Client: The target is an ESAT-6-like protein from Nocardia.

Its sequence: MVDYSRDFAFDIDELDQLISRSDGFIGFLADSLDGINNRIATIQQNWHGSAAVAQEDAYREWASGAAAVIDGLTQMYNAAVTARDAYSQAADTNLRMSGG

The starting nanobody: QVQLQESGGGLVQAGGSLRLSCAASGSLLRYRTVGWYRQAPGKQRELVAVIKKEETKYADSVKGRFTISRDNAKNTVYLQMDSLRPEDTAVYYCNARYGSDGDNEYWGQGTQVTVSS

Structure prediction before any mutation:
């Protein structure tokens, strides 16, 4: 009638995939932020005057936006980890009660 | 919302050791620049140690005595303090940011370290 272990396994696999991809994307964005300063300096060597100042301001706005995206992805990551941990504890409890 | 929580402070005799911990919620410290700062009474807050990915830097006054490290599984950064001296007495603060600019910067509430002679 009820396949309790199959239901938890399905949710855990999807949560594991979400956790792994969120972690990878957060890492990619953080690495990109670290590299932005070097690229700004290179671009400013080729640009002069008010256009160079405007370009620097645009990069700083992009960096601020990327940090906000990282913070949002981290919230999703934490929620997914919490949900997976709750499902894993429920599955472990049921296995122990069934002799397992 | 990012929150940083320091722990591990206390009273210790000169020559002793302490390990401070900085645990985070709402942010993954492995992707941030994380620093330990300290402030003694009547003095400005000063950098003690910083870790960014695998790079570490230390204030000259603590080189060889303090070690900063990261445990990614626990989302925690540590400051191991050995050979403590009375002049290390201060409130120690954890700081986390992206890059060097201080944007999206967060501070903990601090933990007291007191080194008696």
């Amino acid at each position: 009638m009820v396949d309790y272990s199959r239901d938890f396994a399905f949710d855990i696999d999807e949560l594991d995939q979400l956790i792994s991809r969120s972690d990878g994307f957060i890492g990619f964005l953080a690495d990109s932020l670290d590299g932005i300063n070097n690229r700004i300096a290179t671009i400013q060597q080729n640009w002069h005057g008010s256009a160079a100042v405007a370009q620097e301001d645009a990069y700083r706005e992009w960096a601020s936006g990327a940090a906000a995206v990282i913070d949002g992805l981290t919230q999703m990551y934490n929620a997914a980890v919490t949900a997976r941990d709750a499902y894993s504890q429920a599955a472990d409890t049921n296995l122990r009660m069934s002799g397992g | 919302q990012v929150q940083l929580q320091e722990s591990g402070g206390g009273l210790v005799q000169a020559g002793g050791s302490l390990r401070l911990s900085c645990a985070a919620s709402g942010s993954l410290l492995r992707y941030r620049t994380v620093g330990w700062y300290r402030q003694a009474p009547g003095k400005q807050r000063e950098l003690v140690a910083v870790i960014k990915k695998e790079e570490t830097k230390y204030a000259d006054s603590v080189k060889g005595r303090f070690t900063i490290s990261r445990d990614n599984a626990k989302n925690t950064v540590y400051l191991q303090m050995d050979s403590l001296r009375p002049e290390d007495t201060a409130v120690y603060y954890c700081n986390a940011r992206y890059g060097s600019d201080g944007d999206n910067e967060y501070w903990g509430q601090g933990t007291q370290v007191t080194v008696s002679s």

Consultant: Structures and binding changes alike are computed predictions here, not laboratory measurements.

Client: Numbering each chain sequentially, how do the nanobody mutations G99Y and Y106D alter recognition of the target?

Consultant: Predicted recognition worsens sharply, so the starting design stays the incumbent. In CDR3, Gly99 only grazes target Asp34, as Tyr106 does target Asp71. The variant has no reliable pose, and those faint contacts don't explain the drop.

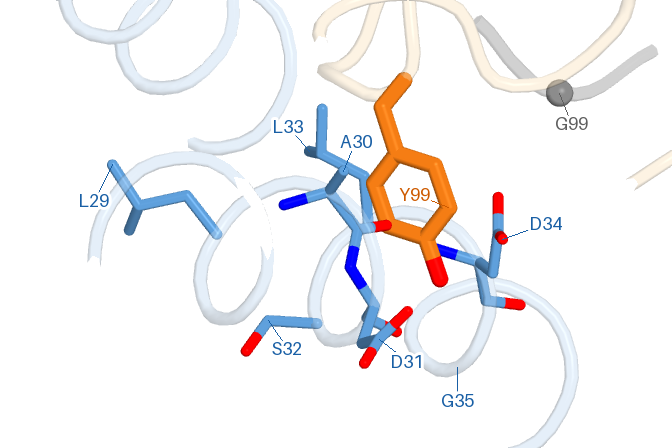
G99Y overlaid on the incumbent's pose near target Leu33 and Asp34, with the old side chain gray, the new orange and target residues blue. Only one of the repeated predictions is pictured each time, with dashes for its possible hydrogen bonds; the description keeps to bonds found in a majority of the models.

Client: What does Y31K do to affinity?

Consultant: It raises predicted affinity, and this variant becomes the incumbent. In CDR1, Tyr31 hydrogen-bonds to target Asp23 and lies against Ile26, Gly27 and Ala30. Lysine keeps the bond to Asp23's backbone and makes a salt bridge with its side chain. That charge pairing plausibly outweighs losing the contact with Ala30 and another between binder Leu28 and target Ile26.

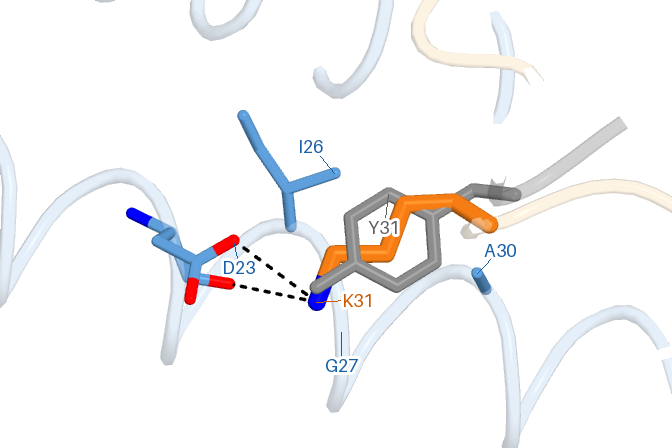
Y31K beside target Asp23, Ile26, Gly27 and Ala30.

Client: Which direction does binding move with L28V, K53R and D101E?

Consultant: Steeply downward, in the prediction. In the incumbent, Leu28 rests on target Tyr77, Lys53 in CDR2 pairs with target Asp31, and Asp101's backbone bonds to target Asn37. Each mutation preserves chemistry but alters reach. No dependable pose results, and the blame cannot be divided.

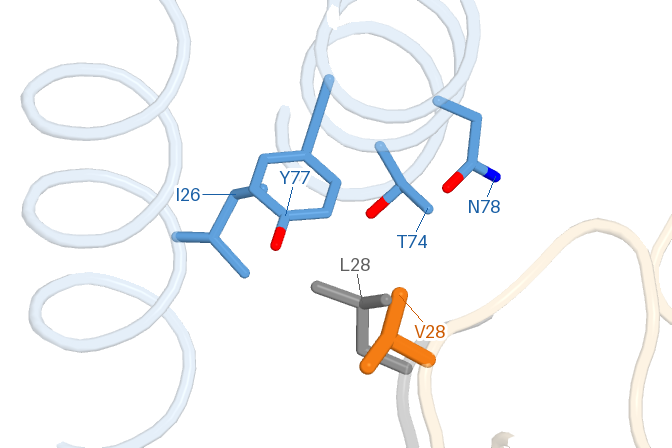
L28V overlaid on the incumbent's pose near target Ile26 and Tyr77.

Client: If R30Q and D103V were made, would binding suffer?

Consultant: No, it is predicted to improve, and both carry forward. Binder position 30 trades a salt bridge to target Asp23 and a hydrogen bond to Tyr77 for contact with Thr74 and a bond to Asn78. In CDR3, Val103 lies against target Tyr59 and Arg60, replacing a salt bridge to that arginine. Binder Ser27 and Leu28 gain bonds to target Asp71, suggesting CDR1 shifts. Neither mutation can claim the gain alone.

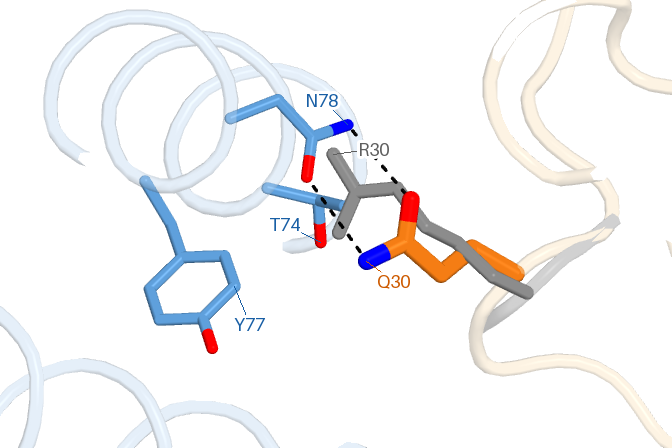
R30Q near target Thr74, Tyr77 and Asn78, with the previous binder overlaid on the new pose.

Client: How does G99Y alone alter recognition?

Consultant: Modelled recognition worsens greatly. Gly99's backbone bond to target Asp34 disappears, although the tyrosine touches Leu33, Asp34 and Ala63. Neighbouring binder Tyr98 gains a bond to target Asp71 but loses its hold on Ala30 and Asn37. The ring probably displaces a loop that needs to sit close to the helices.

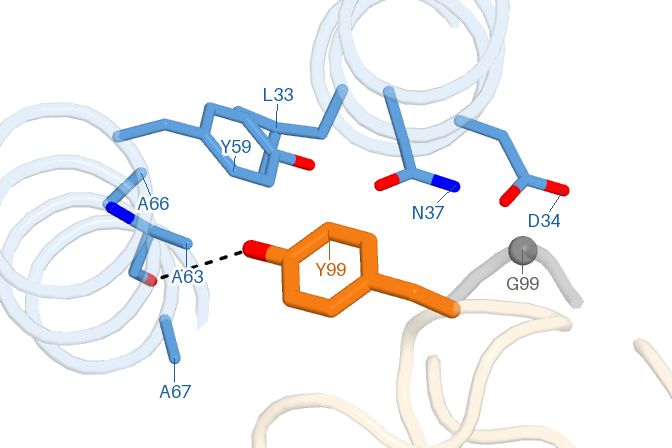
G99Y among target Leu33, Asp34, Asn37 and Ala63.

Client: What does N104V do to affinity?

Consultant: It reduces predicted affinity. Asn104 in CDR3 hydrogen-bonds to target Asn37 and the backbone of Ala63. Valine still touches Ala63, but its hydrocarbon side chain can make neither bond, which likely accounts for the loss.

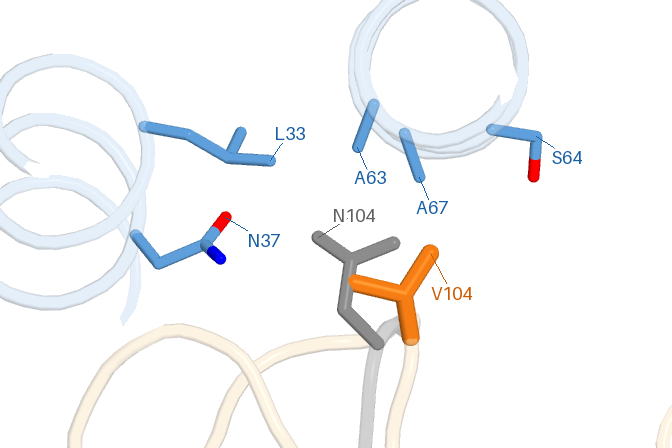
N104V near target Asn37, Ala63 and Ala67.

Client: Which way does binding move with Q30L, K31Y and T33D?

Consultant: Far downward, as computed, with no trustworthy pose. The incumbent's Gln30 bonds to target Asn78, Lys31 pairs with target Asp23, and Thr33 brushes target Asp34. Removing a positive charge and adding a negative one may suit this acidic surface poorly, though the three effects are entangled.

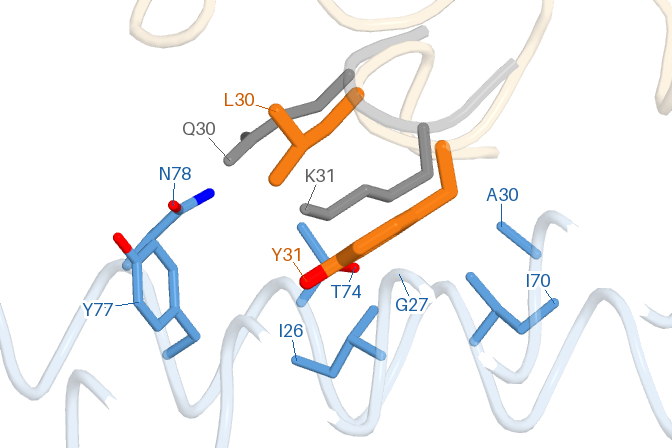
K31Y and Q30L overlaid on the incumbent's pose near target Ile26, Ile70, Thr74 and Asn78.

Client: Would binding suffer with G26K and K53G?

Consultant: No, it is expected to hold about steady, and the incumbent stays. Lys26 in CDR1 finds no lasting partner, and Gly53 gives up the salt bridge to target Asp31. Binder Ser27 moves from target Asp71 to Thr74, Gln75 and Asn78. The bridge may be dispensable, or the other changes may compensate.

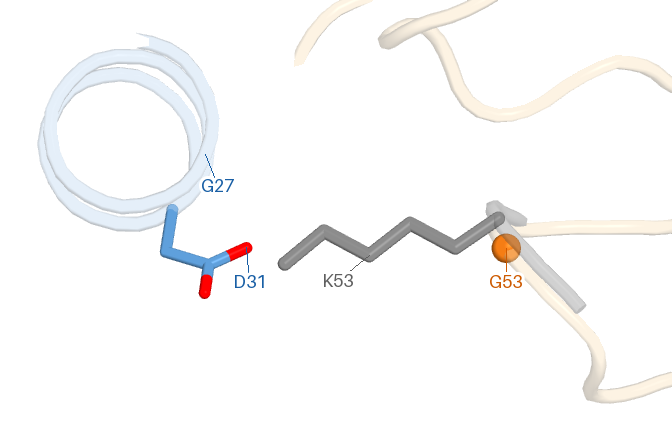
K53G near target Gly27 and Asp31.

Client: How do Y98K and N104D alter recognition?

Consultant: Predicted recognition becomes much poorer, and the binder cannot be placed reliably. In the incumbent, Tyr98 spans target Ala30, Leu33, Ala67 and Ile70, while Asn104 bonds to target Asn37 and Ala63's backbone. Burying charges around this nonpolar patch is probably costly, but either mutation could be responsible.

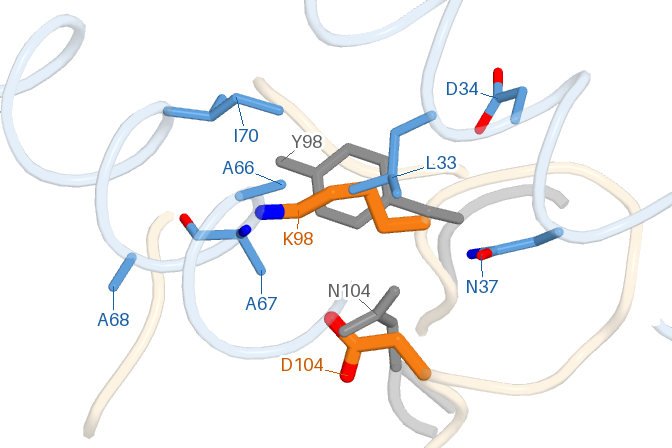
Y98K and N104D overlaid on the incumbent's pose near target Leu33, Asn37, Ala67 and Ile70.

Client: What do L28S, G99A and D101E do to affinity?

Consultant: They greatly reduce expected affinity and leave the pose uncertain. The incumbent's Leu28 lies against target Asp71, Thr74 and Gln75, Gly99's backbone bonds to target Asp34, and Asp101 hardly reaches target Ala41. Serine offers less packing surface, and even alanine might crowd position 99, though neither effect is isolated.

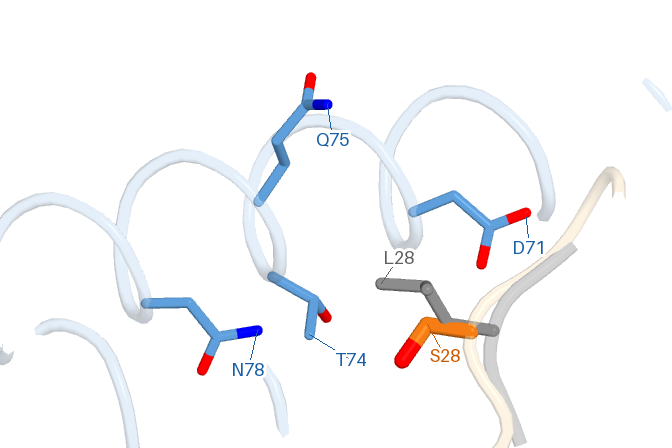
L28S near target Asp71, Thr74, Gln75 and Asn78.

Client: Which direction does binding move with K53Q and Y98M?

Consultant: Sharply downward, by prediction. Gln53 loses the salt bridge to target Asp31. Met98 still meets target Leu33, Ala67 and Ile70, but loses Ala30 and the backbone bond to Asn37. Bonds from binder Ser100 to target Asn38 and binder Asn104 to target Asn37 also go. Since an earlier variant tolerates losing Lys53, the missing ring is the likelier cause.

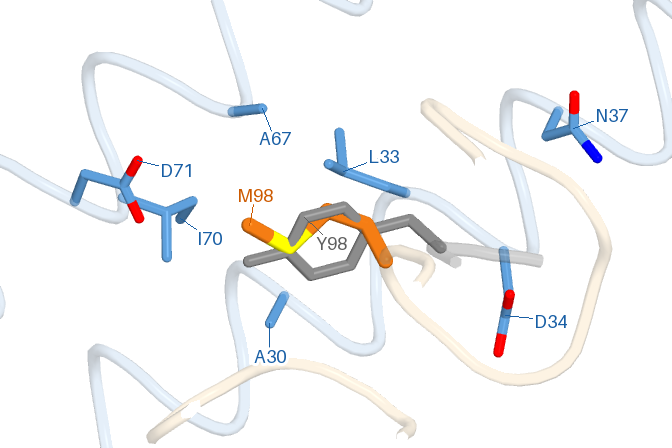
Y98M among target Ala30, Leu33, Asn37, Ala67 and Ile70.

Client: If S100K were made, would binding suffer?

Consultant: No, modelled binding stays about level, and Ser100 is retained. This CDR3 serine bonds to target Asn38 through both backbone and side chain. Lysine keeps the backbone bond and leans against Asn38, suggesting the hydroxyl is replaceable.

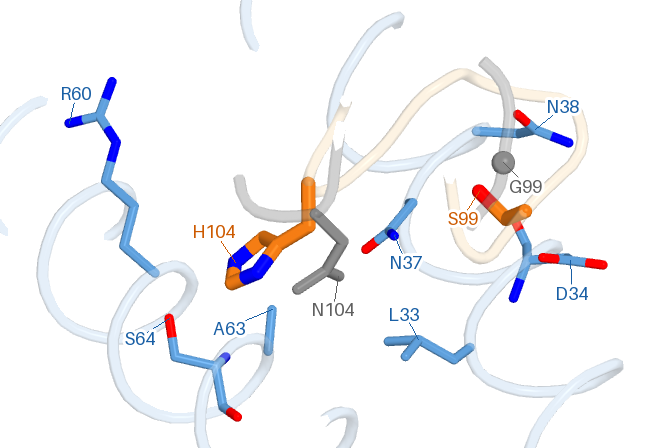
S100K near target Asn37, Asn38 and Ala41.

Client: How do L28M, G99S and N104H alter recognition?

Consultant: Computed recognition worsens severely, without a credible pose. This variant actually precedes S100K and faces the same incumbent. It alters Leu28 against target Asp71, Thr74 and Gln75, Gly99 at target Asp34, and Asn104 at target Asn37 and Ala63. Extra bulk in the close-fitting CDR3 is a plausible but unproven cause.

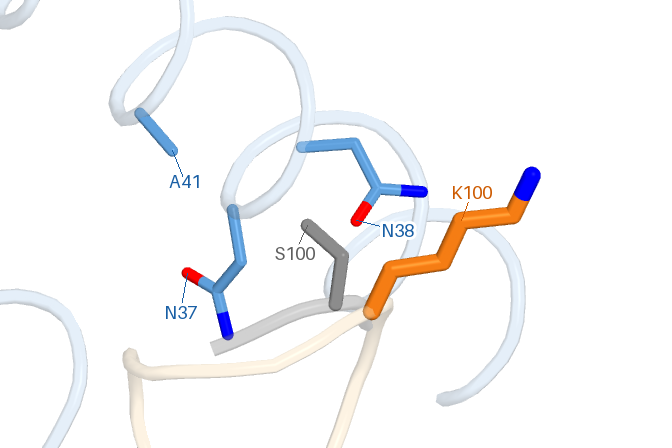
S100K, from the variant with the same incumbent, beside target Asn37, Asn38 and Ala41.

Client: What do G26K, Q30R and D101G do to affinity?

Consultant: They raise predicted affinity, giving a new incumbent. The restored Arg30 pairs with target Asp23 and bonds to Tyr77, leaving Thr74 and Asn78. Gly101's backbone bonds to target Asn37, whereas Asp101 only skims Ala41. Lys26 scarcely touches the target. CDR1 releases target Asp71, while Leu28 returns to target Tyr77 and Lys31 regains its bond to Asp23's backbone. The credit belongs to the combination.

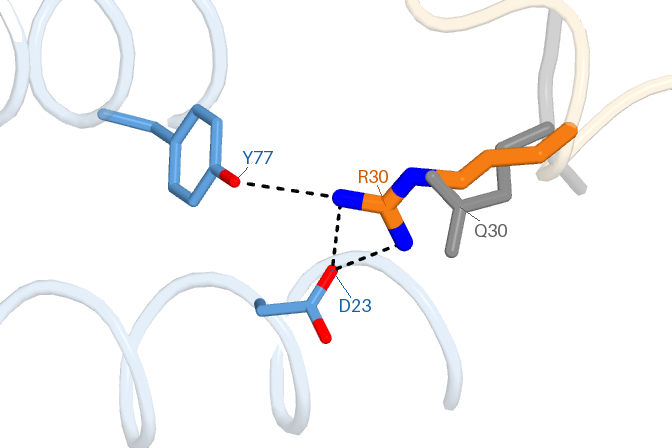
Q30R near target Asp23 and Tyr77, with the previous binder overlaid on the new pose.

Client: Which way does binding move with Y98F, G99F and G101F?

Consultant: Far downward in the prediction, with no settled pose. The incumbent's three residues all make backbone bonds, Tyr98 and Gly101 to target Asn37 and Gly99 to target Asp34. Two added rings could obstruct that close approach, so this says little about Tyr98's hydroxyl.

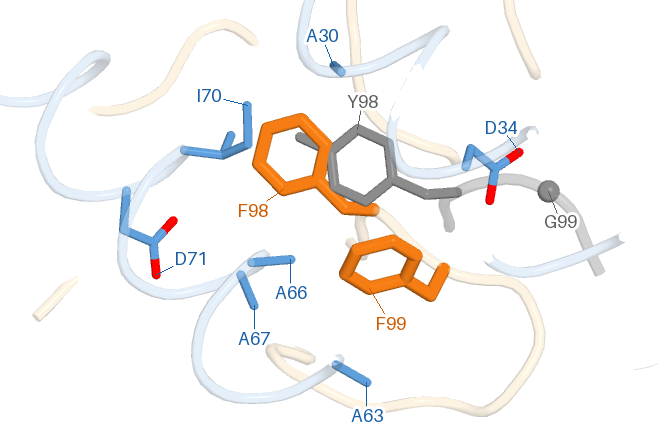
Y98F and G99F near target Ala30, Asp34, Ala63, Ala67 and Ile70.

Client: Would binding suffer with K31Y and V103G?

Consultant: Yes, predicted binding suffers badly, and the pose is unresolved. Tyrosine cannot reproduce Lys31's salt bridge to target Asp23, and glycine removes the Val103 side chain that rests on target Ala63. This fits the earlier preference for lysine, although V103G may contribute.

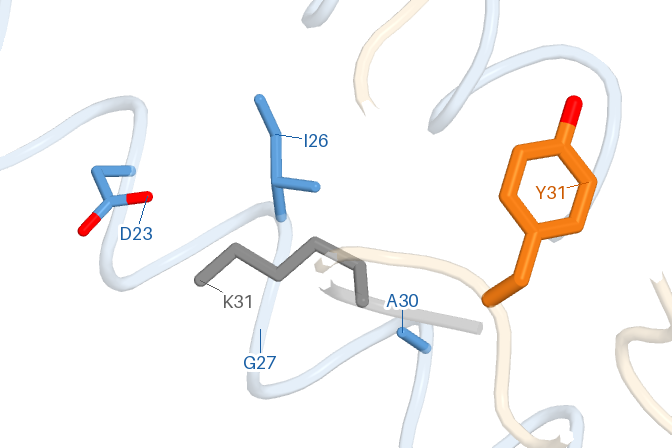
K31Y overlaid on the incumbent's pose near target Asp23, Ile26, Gly27 and Ala30.

Client: Which design comes out best overall?

Consultant: The one carrying G26K, Y31K, D101G and D103V. It is predicted to bind far better than the start, with moderate confidence in its interface.

Its sequence: QVQLQESGGGLVQAGGSLRLSCAASKSLLRKRTVGWYRQAPGKQRELVAVIKKEETKYADSVKGRFTISRDNAKNTVYLQMDSLRPEDTAVYYCNARYGSGGVNEYWGQGTQVTVSS

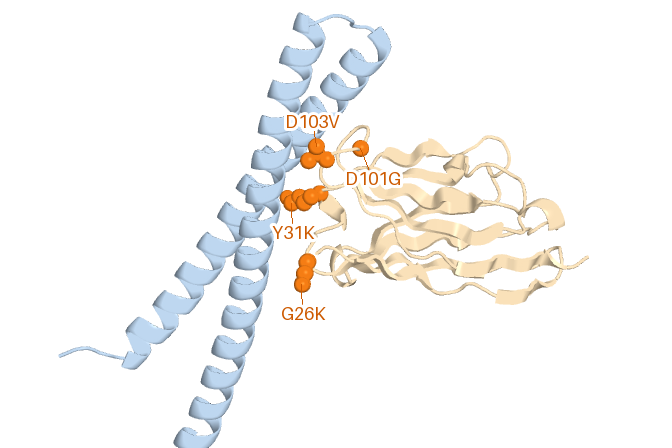
The whole final complex, with the target pale blue, the binder pale orange and side chains that differ from the start as orange spheres.

Client: What does this target want from a binder?

Consultant: The predictions favor positive side chains facing its aspartates: binder Lys31 and Arg30 at target Asp23, Lys52 at Asp34, and Lys53 at Asp31. Lys31 has the clearest support, while Lys53 seems more negotiable. They also favor binder Leu28 against target Tyr77, and aromatic Tyr98 across target Ala30, Leu33 and Ile70.

Further along CDR3, they favor a backbone lying close to target Asp34, Asn37 and Asn38, with glycine at 99 and polar asparagine at 104. Gly101 and Val103 have support only in combinations, and position 100 accepts serine or lysine. They argue against bulk at 99 and valine at 104 and, less directly, against losing the ring at 98 or adding negative charge beside the target's aspartates.